A proline in one of the target's strands lies amid the binding site, with side chains from two binder helices gathered around its ring. The target is a bacterial peptidase A2 domain-containing protein, and the binder is a 72-residue minibinder. Every structure and binding outcome here comes from computer prediction, not from experiment.

The target's sequence: MYKKYTSLTAFPYYFNGSVYFPVIPLVFIAGEKRIRSQALVDSGATISIFGEETANSLGIDIILGKKTILGGVGGRIVGYIHNVKVRIAGKEFFCPIVFSHEYLVSFNLLGREAVFRQFKIIFEEKKNLLKLE

The starting binder's sequence: DEELREELLRIARENGKEAAIEYLLDNYGEDMSPEQRERVFEIQLEFAEFYSDSDEDLEKVVRGLIAILENQ

Folding the sequences together gives this model.
Amino acid sequence: MYKKYTSLTAFPYYFNGSVYFPVIPLVFIAGEKRIRSQALVDSGATISIFGEETANSLGIDIILGKKTILGGVGGRIVGYIHNVKVRIAGKEFFCPIVFSHEYLVSFNLLGREAVFRQFKIIFEEKKNLLKLE
Amino acid sequence: DEELREELLRIARENGKEAAIEYLLDNYGEDMSPEQRERVFEIQLEFAEFYSDSDEDLEKVVRGLIAILENQ
């Protein structure tokens, strides 16, 4: 006897009124604080990037992180890497997150570093589903 | 549909709520409206904060999924 179901977690793409995007939920864990968030799973991003508001909610002083320079639309911006505990699809791990006072975005991004090593990531574009294994 | 509810409950009990959601999305997801998909996402976000496999919580998840398909 076999079961067709696996330890996969499936997430429907987000629809912004025009286009579907592979946005998934996550939780930031800092001591007893739990901050709900969401981010685009972006294989074109080397590292994860979240807005300043997330850092503020976590009590993170942005400039105390490791300084880095990010390329983007409109030129380079200054960001700071912090190692933050996350829960994604039921799995908890530390993830390097860039925060920046200069980052204006439509989406937070989950990039390749750390996150992509934790899961087999399946983009089922035909069904507008993202699956993490 | 009572048959679907029983199937989702069985899957959730045996393989967890994530498996039940995957089954729903695999078999019904293409016919869901963007609003229905957003409601699935909201369920997933609500349960991202805590870990529970109690029968009570599994029944709540399954009931919510069925309500989404019934355009509730």

What follows from changing the binder's I to V at position 11, E to V at 18, E to D at 30 and L to V at 45? The candidate ranks far lower than the start, which remains the running best. The original residues touch the target's Y5, T9, K127 and P25/R36, respectively. Every replacement is shorter and may fall short of its partner, but the model finds no reliable pose to check.

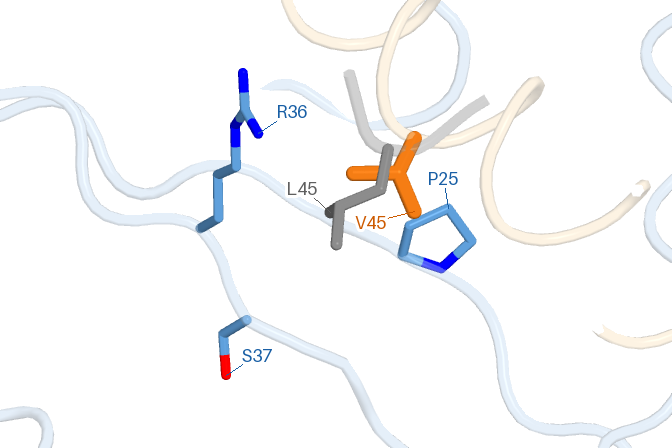
L to V at position 45 near target P25, R36 and S37, with the old side chain gray, the new one orange and the target's residues blue. Here and below, any dashes link polar atoms that lie close in one sampled model; the text counts only contacts that most of the models share.

How does Y to E at position 51 fare? Predicted binding is improved, and this becomes the running best. The loop tyrosine has no lasting contact, whereas glutamate lies against the target's R87 and forms a salt bridge with it. That attraction apparently outweighs the like charge of nearby target E92.

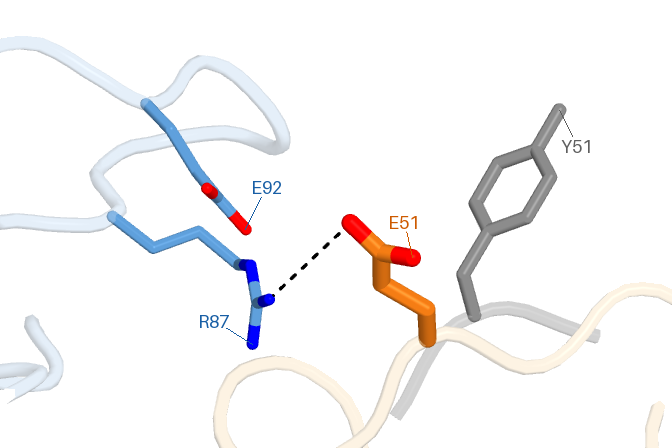
Y to E at position 51, with target R87 and E92.

What about E to R at position 22, E to Q at 30, F to K at 41 and E to D at 49? This is a far poorer predicted binder, with no dependable pose, and is dropped. Binder F41 normally rests on target I24, P25 and Q38, a largely nonpolar patch where a charged lysine is probably unwelcome. Arginine at 22 could also repel target K131, though neither effect is isolated.

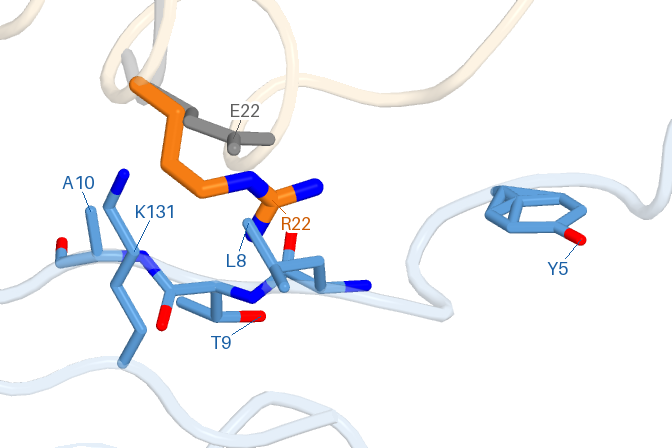
E to R at position 22, laid onto the earlier pose, with target L8, A10 and K131.

What happens with N to I at position 15, E to S at 18, D to T at 26 and E to M at 30? The candidate ranks lower, so the running best stands. Threonine cannot keep binder D26's salt bridge to target K131, and removing three acids may weaken attraction to this lysine-rich region. The pose is too uncertain to confirm either idea.

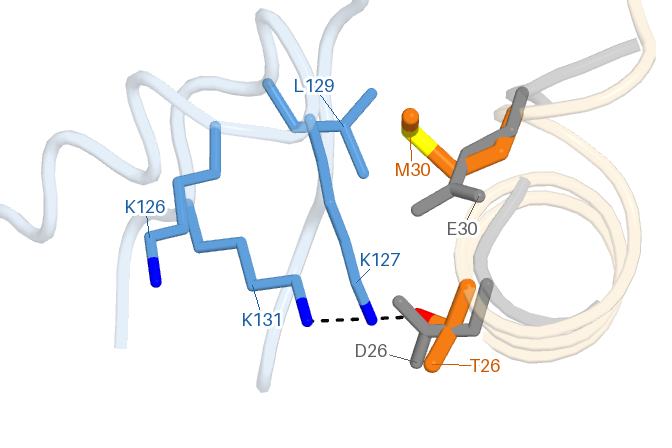
D to T at position 26 and E to M at 30, with target K127, L129 and K131.

Does L to F at position 45 make a difference by itself? The candidate is less likely to bind, by the model, and is set aside. Leucine sits against target P25 and R36. A rigid ring may be hard to accommodate in this version of the binder, but no trustworthy pose shows why.

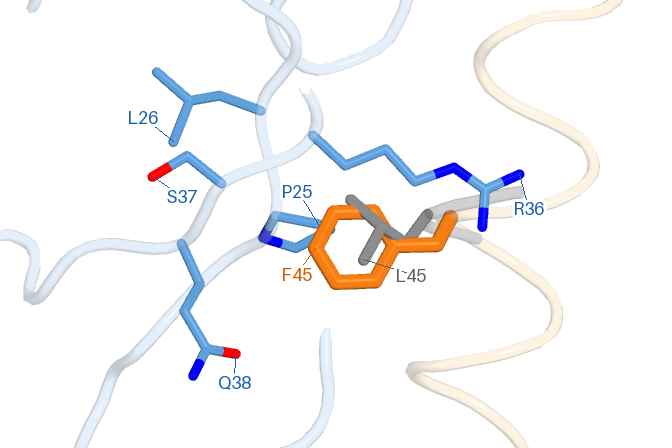
L to F at position 45, with target P25, R36 and Q38.

And E to D at position 18? This ranks higher and is carried forward. Glutamate merely leans on target T9, while aspartate also hydrogen-bonds to it, suggesting that the shorter chain places its carboxylate better. Binder I11 also settles against target Y5.

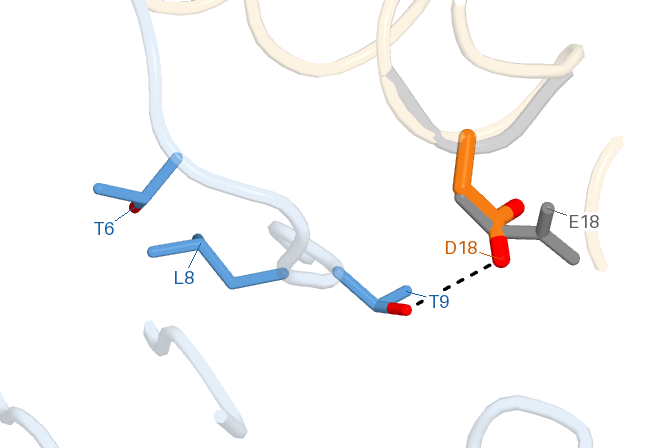
E to D at position 18, with target T6, L8 and T9.

What comes of E to P at position 7, E to W at 14, Y to D at 23 and R to Q at 37? Predicted binding is greatly reduced, and none is kept. Of these binder residues, only R37 has steady contacts, lying on target P12 and hydrogen-bonding to the backbone of K127 and N128. Glutamine may not span that distance, and proline could disturb the first helix. No convincing pose emerges to separate these explanations.

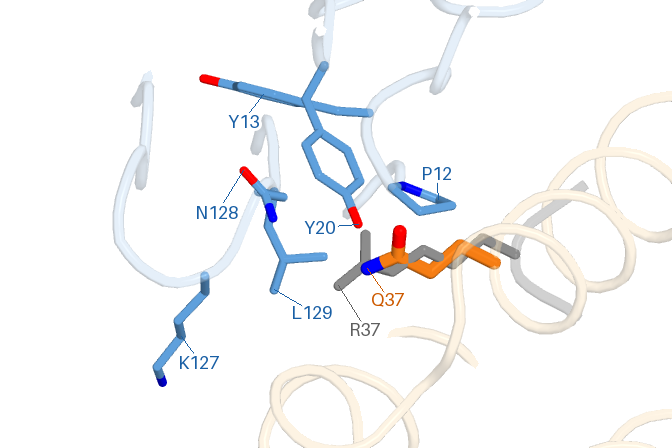
R to Q at position 37, with target P12, K127 and N128.

How does the binder respond to E to A at position 22, L to F at 45, E to D at 49 and D to E at 55? It ranks far higher, and all four enter the running best. Alanine gives up a salt bridge to target K131 but nestles against Y5 and L8. Phenylalanine keeps target P25 and R36 and adds S37. Aspartate moves its salt bridge from target R36 to R34 and touches V27, while position 55 stays out of contact.

Elsewhere, binder D26 gains bonds to target K4 and Y5, and binder E7 to target Y2, although binder D18 loses its hydrogen bond and I11 leaves target Y5. The small alanine may let the target's N-terminal segment come closer, but the credit belongs to the set. Since F45 alone ranks lower, its value seems to depend on its company.

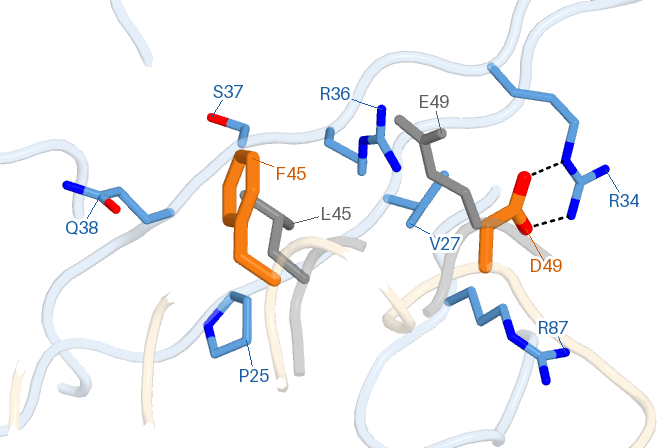
E to D at position 49 and L to F at 45, with target P25, V27, R34, R36 and S37.

Does E to Q at position 30 matter? Predicted binding is essentially unchanged, and the running best keeps glutamate. Both side chains rest against target K127, so the charge appears dispensable here.

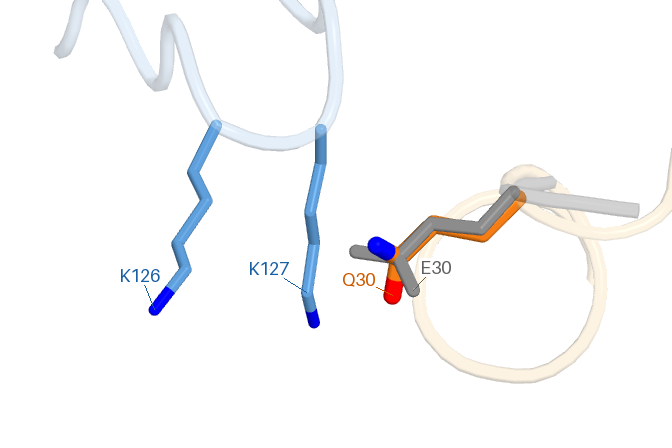
E to Q at position 30, with target K126 and K127.

What does D to E at position 26 do? It makes a poorer predicted binder and is not retained. Aspartate forms salt bridges with target K4, K127 and K131 and hydrogen-bonds to Y5. Glutamate keeps the bridges to K127 and K131 but loses K4 and Y5. With the charge unchanged, the extra methylene probably misplaces the carboxylate.

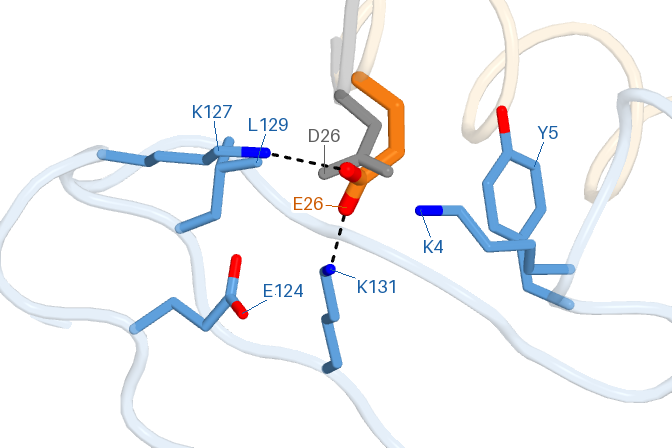
D to E at position 26, with target K4, Y5, K127 and K131.

What of D to P at position 18, F to L at 41, D to E at 53 and E to D at 55? The candidate ranks far lower and is discarded. Proline only grazes target L8 and T9. Leucine holds target P25 but loses I24 and Q38, and binder L25 slips off target P12. Positions 53 and 55 stay clear of the target, so thinner packing from the other substitutions is the likelier cause.

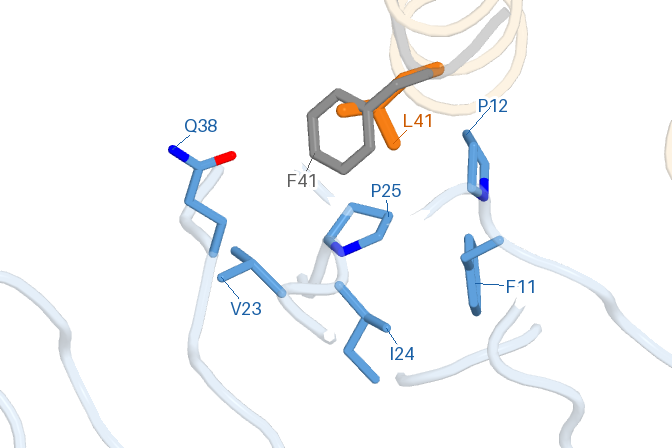
F to L at position 41, with target I24, P25 and Q38.

Where do E to P at position 30, Q to M at 44, D to E at 49 and L to F at 65 lead? The candidate is far less likely to bind, by the model, and the running best holds. Methionine cannot reproduce binder Q44's hydrogen bond to the backbone of target A10, and proline may distort the second helix. Lacking a credible pose, these remain guesses.

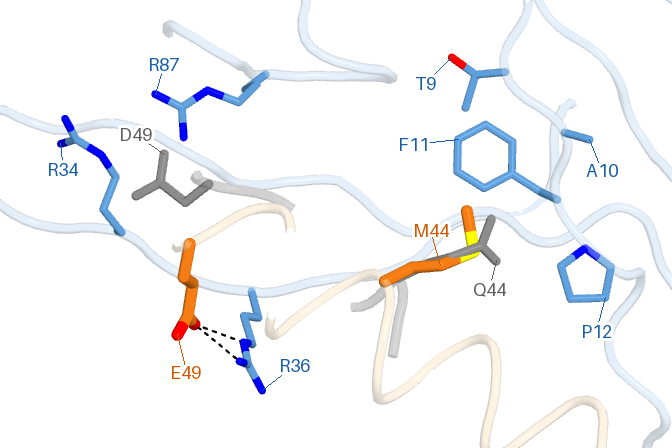
D to E at position 49 and Q to M at 44, with target A10, F11, R34 and R36.

What if the only substitution is Q to A at position 44? Predicted binding is sharply reduced, so glutamine stays. Alanine still touches target F11 but cannot bond to the A10 backbone, and binder E7 and A22 lose their hold on the target's N-terminal segment. New contacts elsewhere do not compensate. The glutamine's amide probably helps fix the binder's position along the strand.

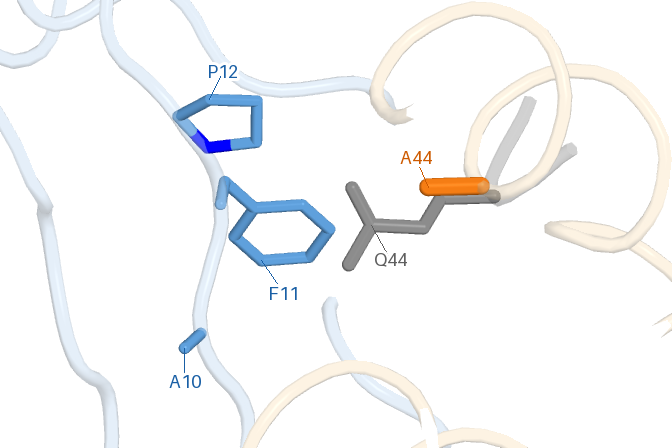
Q to A at position 44, with target A10, F11 and P12.

How do E to D at position 7, D to P at 26, Q to D at 44 and D to L at 49 play out? The candidate ranks far lower and goes no further. The pose shifts, with binder position 7 leaving target Y2 and position 26 losing all its partners. Aspartate at 44 has no side-chain donor for the target's A10 backbone, and leucine at 49 touches target V27 and R36 without a salt bridge. Losing so many polar links plausibly explains the drop.

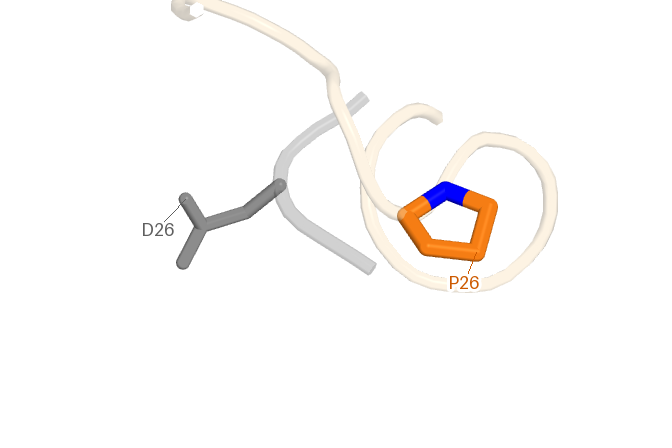
D to P at position 26, with the old binder laid onto the new pose and no target residue near enough to draw.

What results from A to V at position 19, I to V at 21, P to Y at 34 and D to E at 49? This is a much poorer predicted binder, leaving the running best in place. The first three keep their respective contacts with target Y5, A10 and F15. Glutamate trades target V27 and the R34 salt bridge for R36 and R87, while binder E7 loses target Y2. Valine may crowd target Y5, but the contacts do not single out a cause.

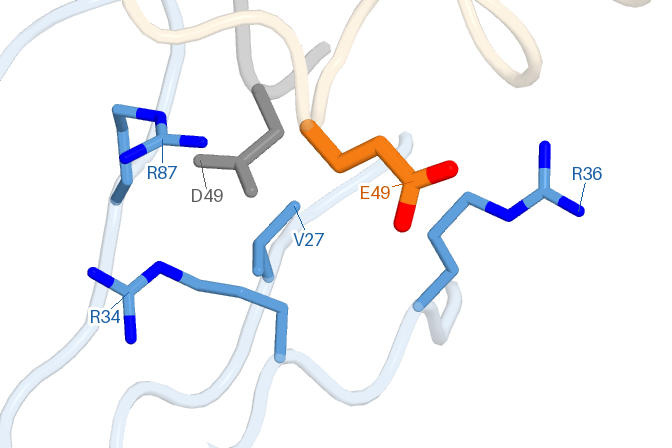
D to E at position 49, with target V27, R34, R36 and R87.

And what about G to V at position 29, E to Y at 38, E to R at 51 and E to Q at 59? Predicted binding is improved, and this candidate becomes the running best. Valine reaches target K127 and L129, and tyrosine reaches target Y14, both from positions that had no steady contact. Binder E51 by now only brushes target R87, and arginine lies against it despite the like charge there and on nearby R34. Position 59 makes no contact. The added packing may explain the gain, though no substitution is tested alone.

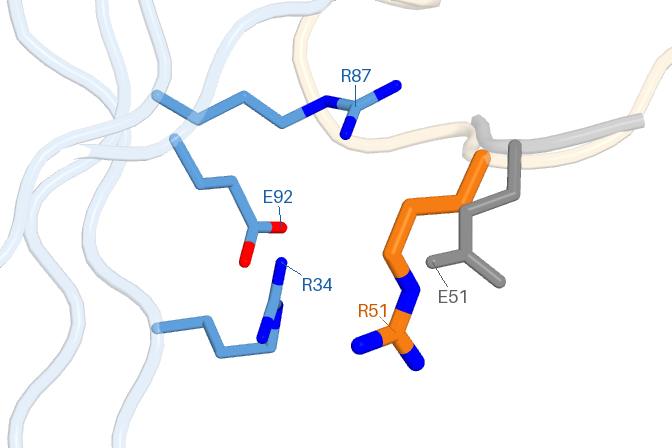
E to R at position 51, with target R34, R87 and E92.

That candidate is the overall best, ranking far above the start with a confidently predicted interface.

Its sequence: DEELREELLRIARENGKDAAIAYLLDNYVEDMSPEQRYRVFEIQFEFADFRSDSEEDLQKVVRGLIAILENQ

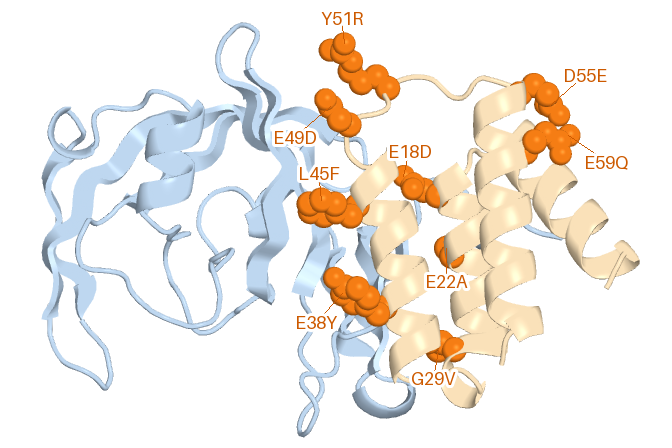
The final complex, with the target pale blue, the binder pale orange and side chains that differ from the start as orange spheres.

The predictions favor a binder with two precisely sized polar residues: aspartate at 26, among target K4, Y5, K127 and K131, and glutamine at 44, bonded to the target's A10 backbone. Around target P12, the best design places L25, V40 and a long R37 that reaches the target's backbone. Aromatic rings at 41 and 45 cover target P25, though F45 is favored only alongside A22, D49 and E55.

At the edges, the model prefers aspartate at 18 and, with less certain individual credit, small A22, aspartate at 49 near target R34, and added packing from V29 and Y38. Position 30 accepts glutamate or glutamine, and the best charge at 51 seems to depend on context. The predictions argue against lengthening D26 or trimming Q44 and, from combined substitutions only, against shrinking or charging F41, shortening R37 or introducing proline into the binding helices.